# Mutating a nanobody against ribosomal protein uL29

The target is large ribosomal subunit protein uL29 from Terrabacteria group bacterium ANGP1, and the binder is a 120-residue nanobody. Every structure and binding effect described here is computed, not measured.

Target sequence: MSAGDLRELGMSDLAKRLEEAREELFNLRLQRASGKLLNPARVVLVRRTVARLLTVLRERAAGTAEPAGGRP

Starting design: EVQLVESGGGLVQAGGSLRLSCAASGFTVSSNIMTWYRQAPGKEREWVAAIGTGGNTYYADSVKGRFTISRDNSKNTVYLQMNSLKPEDTAVYYCNVLIIYSDTDYETYWGQGTQVTVSS

A model of the two together, with the target as the first chain:
Amino acid sequence: MSAGDLRELGMSDLAKRLEEAREELFNLRLQRASGKLLNPARVVLVRRTVARLLTVLRERAAGTAEPAGGRP
Amino acid sequence: EVQLVESGGGLVQAGGSLRLSCAASGFTVSSNIMTWYRQAPGKEREWVAAIGTGGNTYYADSVKGRFTISRDNSKNTVYLQMNSLKPEDTAVYYCNVLIIYSDTDYETYWGQGTQVTVSS
Repeated sequence: MSAGDLRELGMSDLAKRLEEAREELFNLRLQRASGKLLNPARVVLVRRTVARLLTVLRERAAGTAEPAGGRP
Repeated sequence: EVQLVESGGGLVQAGGSLRLSCAASGFTVSSNIMTWYRQAPGKEREWVAAIGTGGNTYYADSVKGRFTISRDNSKNTVYLQMNSLKPEDTAVYYCNVLIIYSDTDYETYWGQGTQVTVSS
């Protein structure tokens, strides 16, 4: 998901997605430690998703971007 | 050490008002994203309201027009003014901070919560 797509989300949706991405990274790290990680590329993708979420959250918090459609 | 201490909860009749406070230490409230969550018994924690570094405020649909998030930077404190309270607002209310250090480094911290009970 691109940063542009994330900018369409409201604040509550961004916070929820960040929590979900954090949980996925934790689970992927457990899978790797136990030798059960089937898709290592997923770690990279989720880390990129976290980075994009943090970028959008910083922008929203500073008031530099608002979601389309006026969602929270 | 980061700490968040909620206060101001209590028992109130439907239609009444309460103001919650979240006193912060170990970080500056105006430099971070501050959020109120709530959790009713047997339910998942629910996002309620947030205030950003620029002072922008955001609300869940269920509380818009009734709740107001604000802050007092001289007291390093965030508030939640809750008006027109309903029994469904009954929950433990938690203060939360999201501290973003970089594109890949962030932390979240929670207070202990304060109970709000709205009787019909």

Residues are numbered sequentially along each chain, not by an antibody scheme.

The starting design sits against a mostly helical surface. Its CDR3 lies along the target's L18, R22, V50, L54 and R58, while I33 in CDR1 rests on the target's L57 and A61. CDR2 hydrogen-bonds to the target's backbone from R60 to A62. In the framework, W47 covers the target's M11 and S12, and R45 forms a salt bridge with its E19.

## Round 1

Problem: Is L98->Y predicted to bind less or more avidly than the starting design?

Solution: Less avidly. The binder's L98, in CDR3, packs against the target's L18. With tyrosine there, the complex cannot be modelled reliably, perhaps because the ring is too bulky for the spot.

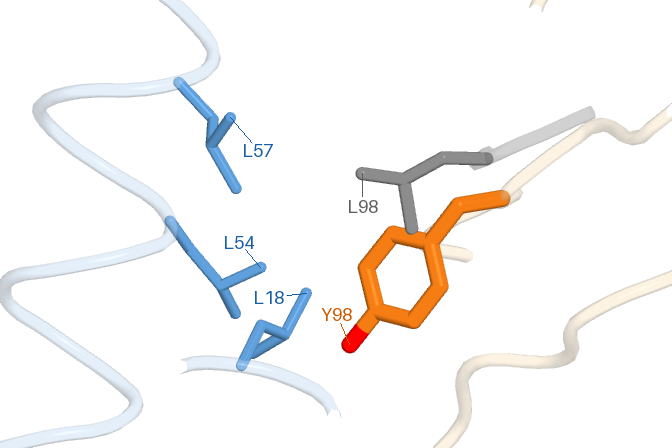
L98->Y overlaid on the earlier pose near target L18, L54 and L57, with the old side chain gray, the new one orange and target residues blue. Throughout, dashed lines are the polar contacts of just the one model drawn; only those that persist from model to model count as bonds in the text.

## Round 2

Problem: Does G54->L reduce predicted binding?

Solution: Yes, sharply. The binder's G54, in CDR2, makes a backbone-to-backbone hydrogen bond with the target's A61, and the mutant finds no convincing position. Glycine probably allows a close approach or a turn that leucine cannot.

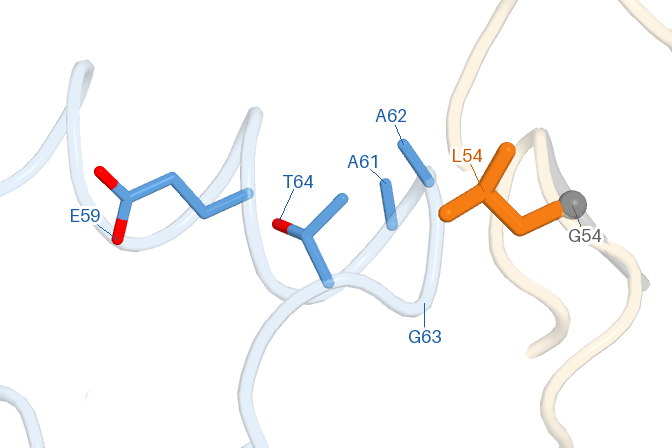
G54->L overlaid on the earlier pose, with target residues E59 and A61 to T64.

## Round 3

Problem: Can D103->L be regarded as beneficial for modelled binding?

Solution: No, it is very detrimental. The binder's D103, in CDR3, forms a salt bridge with the target's R58, and the leucine variant has no dependable pose. Both charge and polarity are gone, so the salt bridge alone cannot be blamed.

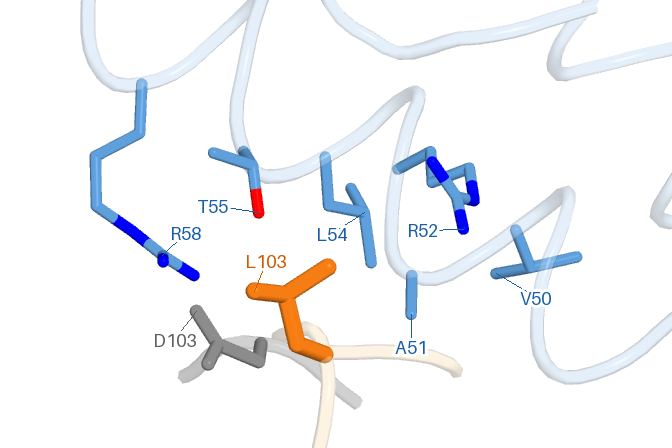
D103->L with target V50, A51, R52, L54, T55 and R58.

## Round 4

Problem: Is D103->K a good or a bad idea for predicted affinity?

Solution: A good idea; computed affinity rises. Lysine gives up the salt bridge to the target's R58 and only grazes its A51 and L54, which does not explain the gain. The bridge is evidently dispensable, and this position may simply prefer a water-friendly side chain. K103 joins the best design so far.

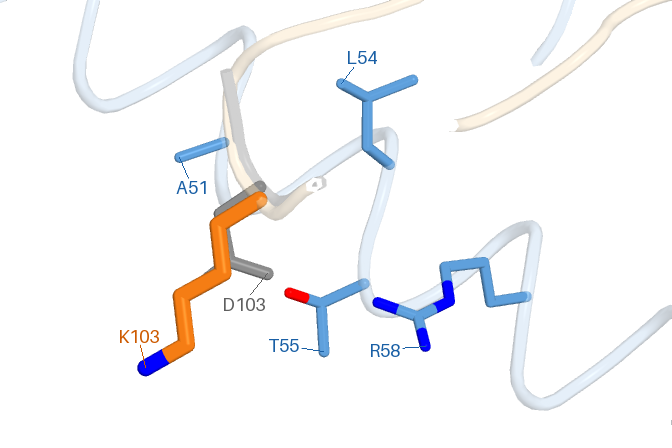
D103->K with target A51, L54, T55 and R58.

## Round 5

Problem: Is T108->S expected to impair binding?

Solution: No, it is left about intact. The binder's T108, in CDR3, hydrogen-bonds to the target's R22, whereas serine makes no lasting contact. The binder's Y106 also stops packing on R22, while its T104 settles against the target's A51, so the changes may offset each other. T108 stays.

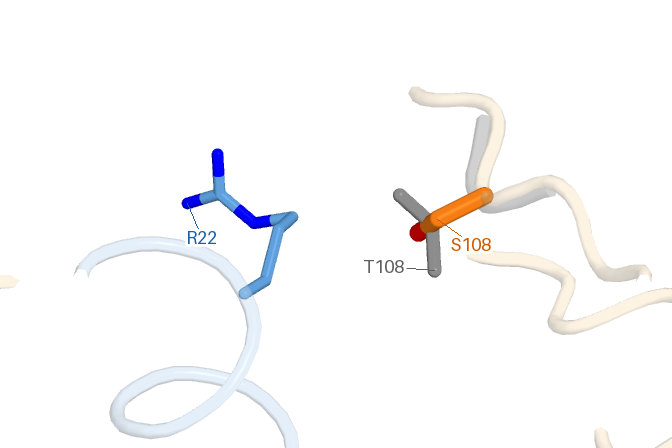
T108->S with target R22.

## Round 6

Problem: Good or bad for computed binding: I33->V?

Solution: Very bad. The binder's I33 packs on the target's L57 and A61. Valine is only one carbon smaller, yet the variant cannot be placed with confidence, suggesting that the contact needs isoleucine's full reach.

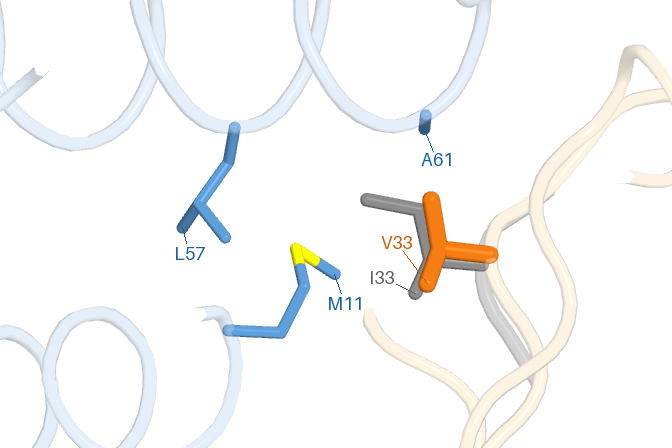
I33->V overlaid on the earlier pose, with target M11, L57 and A61.

## Round 7

Problem: Should we expect I100->L to bind less or more avidly than the best design so far?

Solution: Far less avidly. The binder's I100, in CDR3, lies against the target's L54 and R58, and the leucine variant yields no trustworthy complex. The two residues are the same size but branch differently, so shape seems to matter.

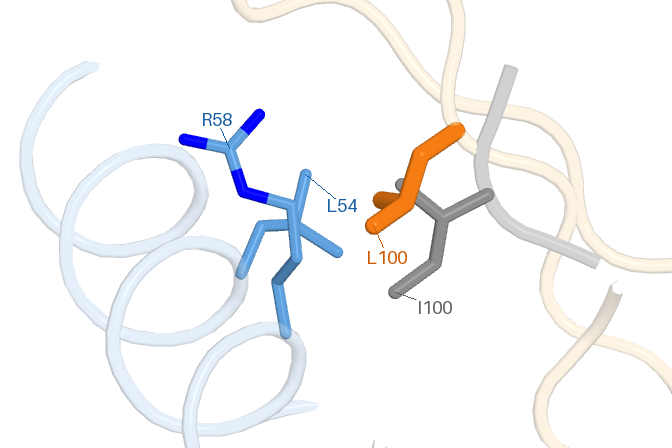
I100->L with target L54 and R58.

## Round 8

Problem: Does I100->Y reduce predicted binding?

Solution: Yes, greatly. With a large, polar-tipped ring replacing the isoleucine that meets the target's L54 and R58, the pose is again uncertain. This fits a preference for a compact side chain that branches near the backbone.

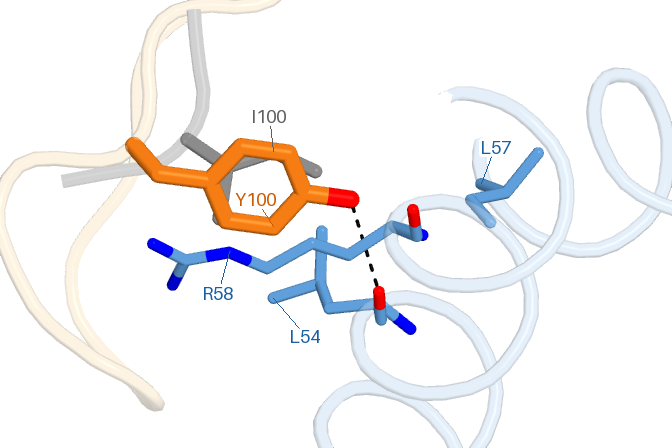
I100->Y with target L54, L57 and R58.

## Round 9

Problem: Can I33->P be regarded as beneficial for modelled binding?

Solution: No, it is highly detrimental. No reliable pose replaces isoleucine's packing on the target's L57 and A61. Like valine, proline probably falls short of them, and it may also distort CDR1.

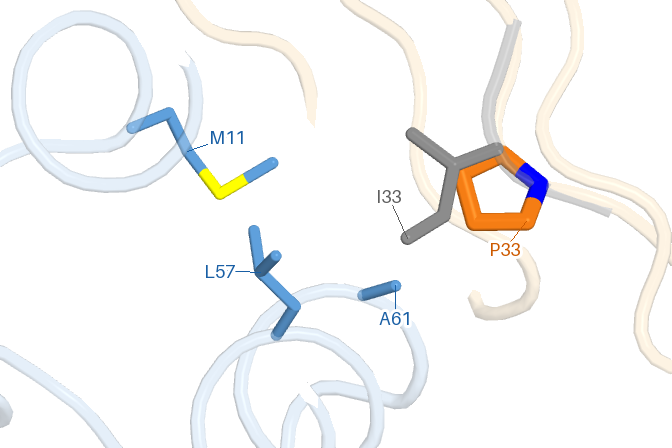
I33->P overlaid on the earlier pose, with target M11, L57 and A61.

## Round 10

Problem: Is L98->P a good or a bad idea for predicted affinity?

Solution: A bad idea; computed affinity plunges. Leucine packs on the target's L18, while the proline variant has no clear placement. Proline is shorter and lacks a backbone NH, so it could both leave a gap and unsettle the base of CDR3.

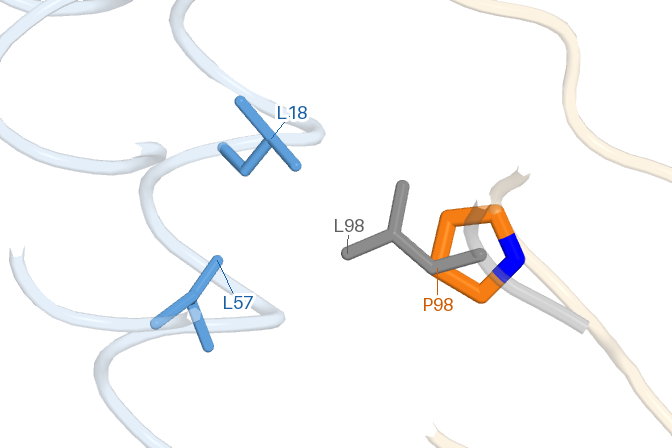
L98->P overlaid on the earlier pose, with target L18 and L57.

## Round 11

Problem: Is Y58->F expected to impair binding?

Solution: No, it improves it. The binder's Y58, in CDR2, packs on the target's M11 and R60 and hydrogen-bonds to the backbone of R60. Phenylalanine keeps the packing and loses the bond. Perhaps that bond does not repay the cost of stripping water from the hydroxyl. F58 is carried forward with K103.

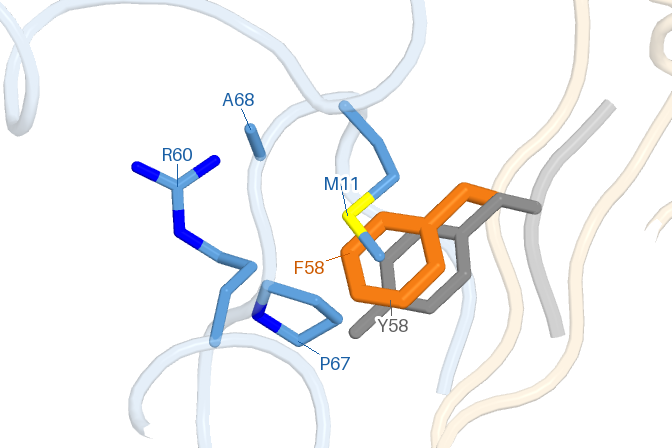
Y58->F with target M11, R60, P67 and A68.

## Round 12

Problem: Good or bad for computed binding: Y106->L?

Solution: Very bad. The binder's Y106, in CDR3, spans the target's L18, R22, V50 and L54 and hydrogen-bonds to R22. With leucine, no credible pose emerges; a smaller side chain with no hydroxyl probably cannot serve all four.

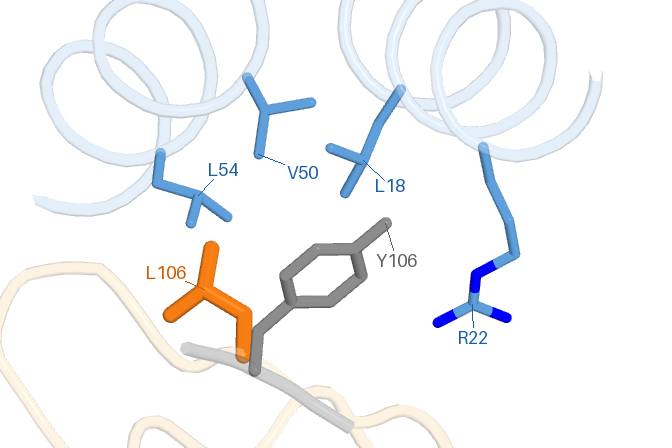
Y106->L overlaid on the earlier pose, with target L18, R22, V50 and L54.

## Round 13

Problem: Is T53->N predicted to bind less or more avidly than the best design so far?

Solution: About equally avidly. The binder's T53, in CDR2, makes two hydrogen bonds to the backbone of the target's A61. Asparagine keeps the one between backbones and trades the other for packing on A61, apparently an even exchange. T53 stays.

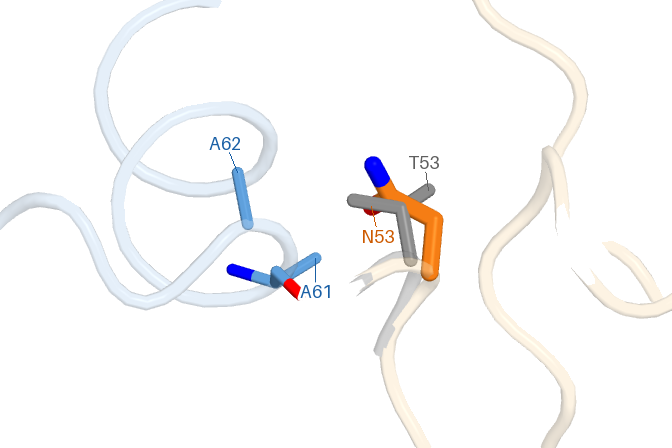
T53->N with target A61 and A62.

## Round 14

Problem: With F58 now in the binder, does T108->S reduce predicted binding?

Solution: No, it roughly holds. Threonine's hydrogen bond to the target's R22 gives way to a faint touch, again suggesting that the bond matters little. The mutation is not kept.

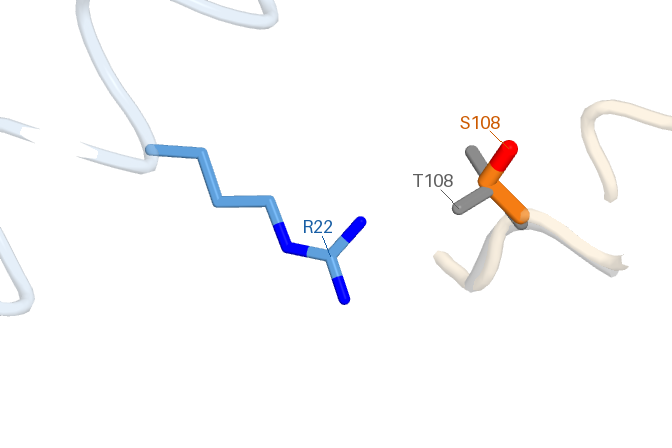
T108->S with target R22.

## Round 15

Problem: Can S102->G be regarded as beneficial for modelled binding?

Solution: Yes, it is beneficial. This CDR3 position only brushes the target's L54, before and after, so contacts do not account for the gain. Glycine may let the loop bend with less strain. G102 joins F58 and K103 in the best design so far.

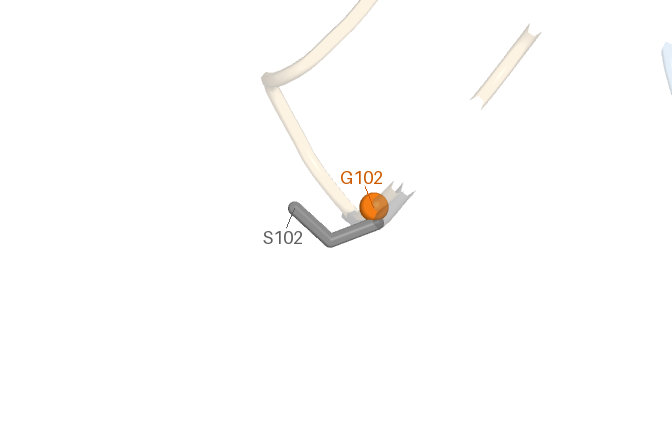
S102->G, with no target residue near enough to draw.

## Round 16

Problem: With G102 in the binder, is T53->N a good or a bad idea for predicted affinity?

Solution: Neither, really; computed binding holds about steady. Asparagine again swaps one hydrogen bond for packing on the target's A61 and preserves the bond between backbones. T53 is retained.

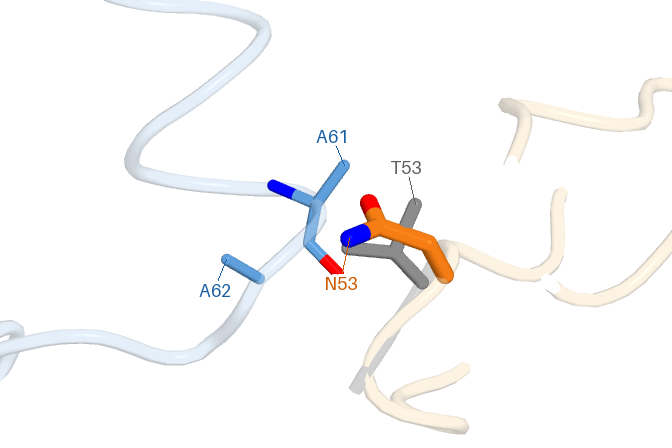
T53->N with target A61 and A62.

## Round 17

Problem: Is I100->F expected to impair binding?

Solution: Yes, it is impaired. Phenylalanine keeps the packing on the target's L54 and R58 and reaches L57, but loses I100's backbone hydrogen bond to R58. Elsewhere, the binder's G102 gains a backbone hydrogen bond to R58, its Y106 a hydrogen bond to the target's R22, and its R45 a salt bridge to the target's E19. More contacts need not mean a better fit, and isoleucine's shape still seems preferred. I100 stays.

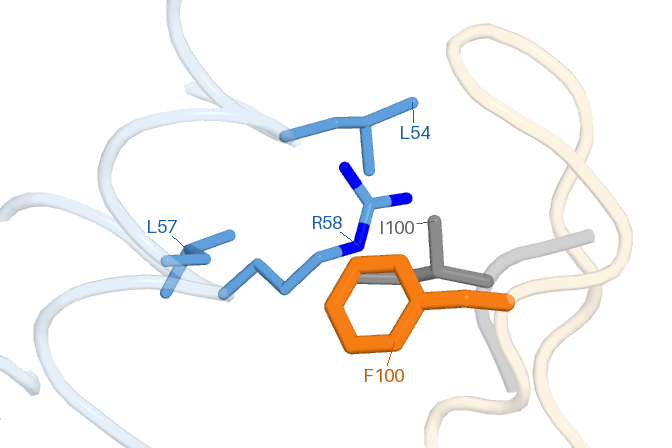
I100->F with target L54, L57 and R58.

## The final design

The best design overall carries Y58->F/S102->G/D103->K. It is predicted to bind far better than the starting design, with moderate confidence in the modelled interface.

Final design: EVQLVESGGGLVQAGGSLRLSCAASGFTVSSNIMTWYRQAPGKEREWVAAIGTGGNTFYADSVKGRFTISRDNSKNTVYLQMNSLKPEDTAVYYCNVLIIYGKTDYETYWGQGTQVTVSS

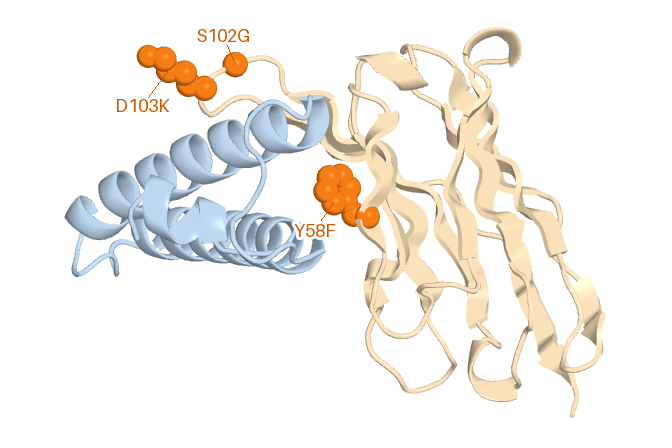
The whole final complex, with the target pale blue, the binder pale orange and side chains that differ from the start as orange spheres.

## What this target wants

The predictions favor closely fitted hydrophobic side chains against the target's helices. In the binder, that means I33 on the target's M11, L57 and A61, L98 on its L18, I100 on its L54 and R58, and the broad ring of Y106 across its L18, V50 and L54. The binder's W47 and T104 add packing, though neither is tested here.

In CDR2, the predictions favor phenylalanine at 58, against the target's M11, R60 and P72, and glycine at 54. The binder's T53, G54 and N56 hydrogen-bond to the target's backbone at R60 and A61. In CDR3, glycine is preferred at 102 and lysine at 103, although neither makes much contact. Asparagine at 53 and serine at 108 are tolerated.

The changes to avoid, by these predictions, are leucine at binder positions 54, 100, 103 or 106, valine or proline at 33, tyrosine or proline at 98, and aromatic rings at 100. Even a conservative swap can be costly in the hydrophobic patch, while several polar contacts appear expendable.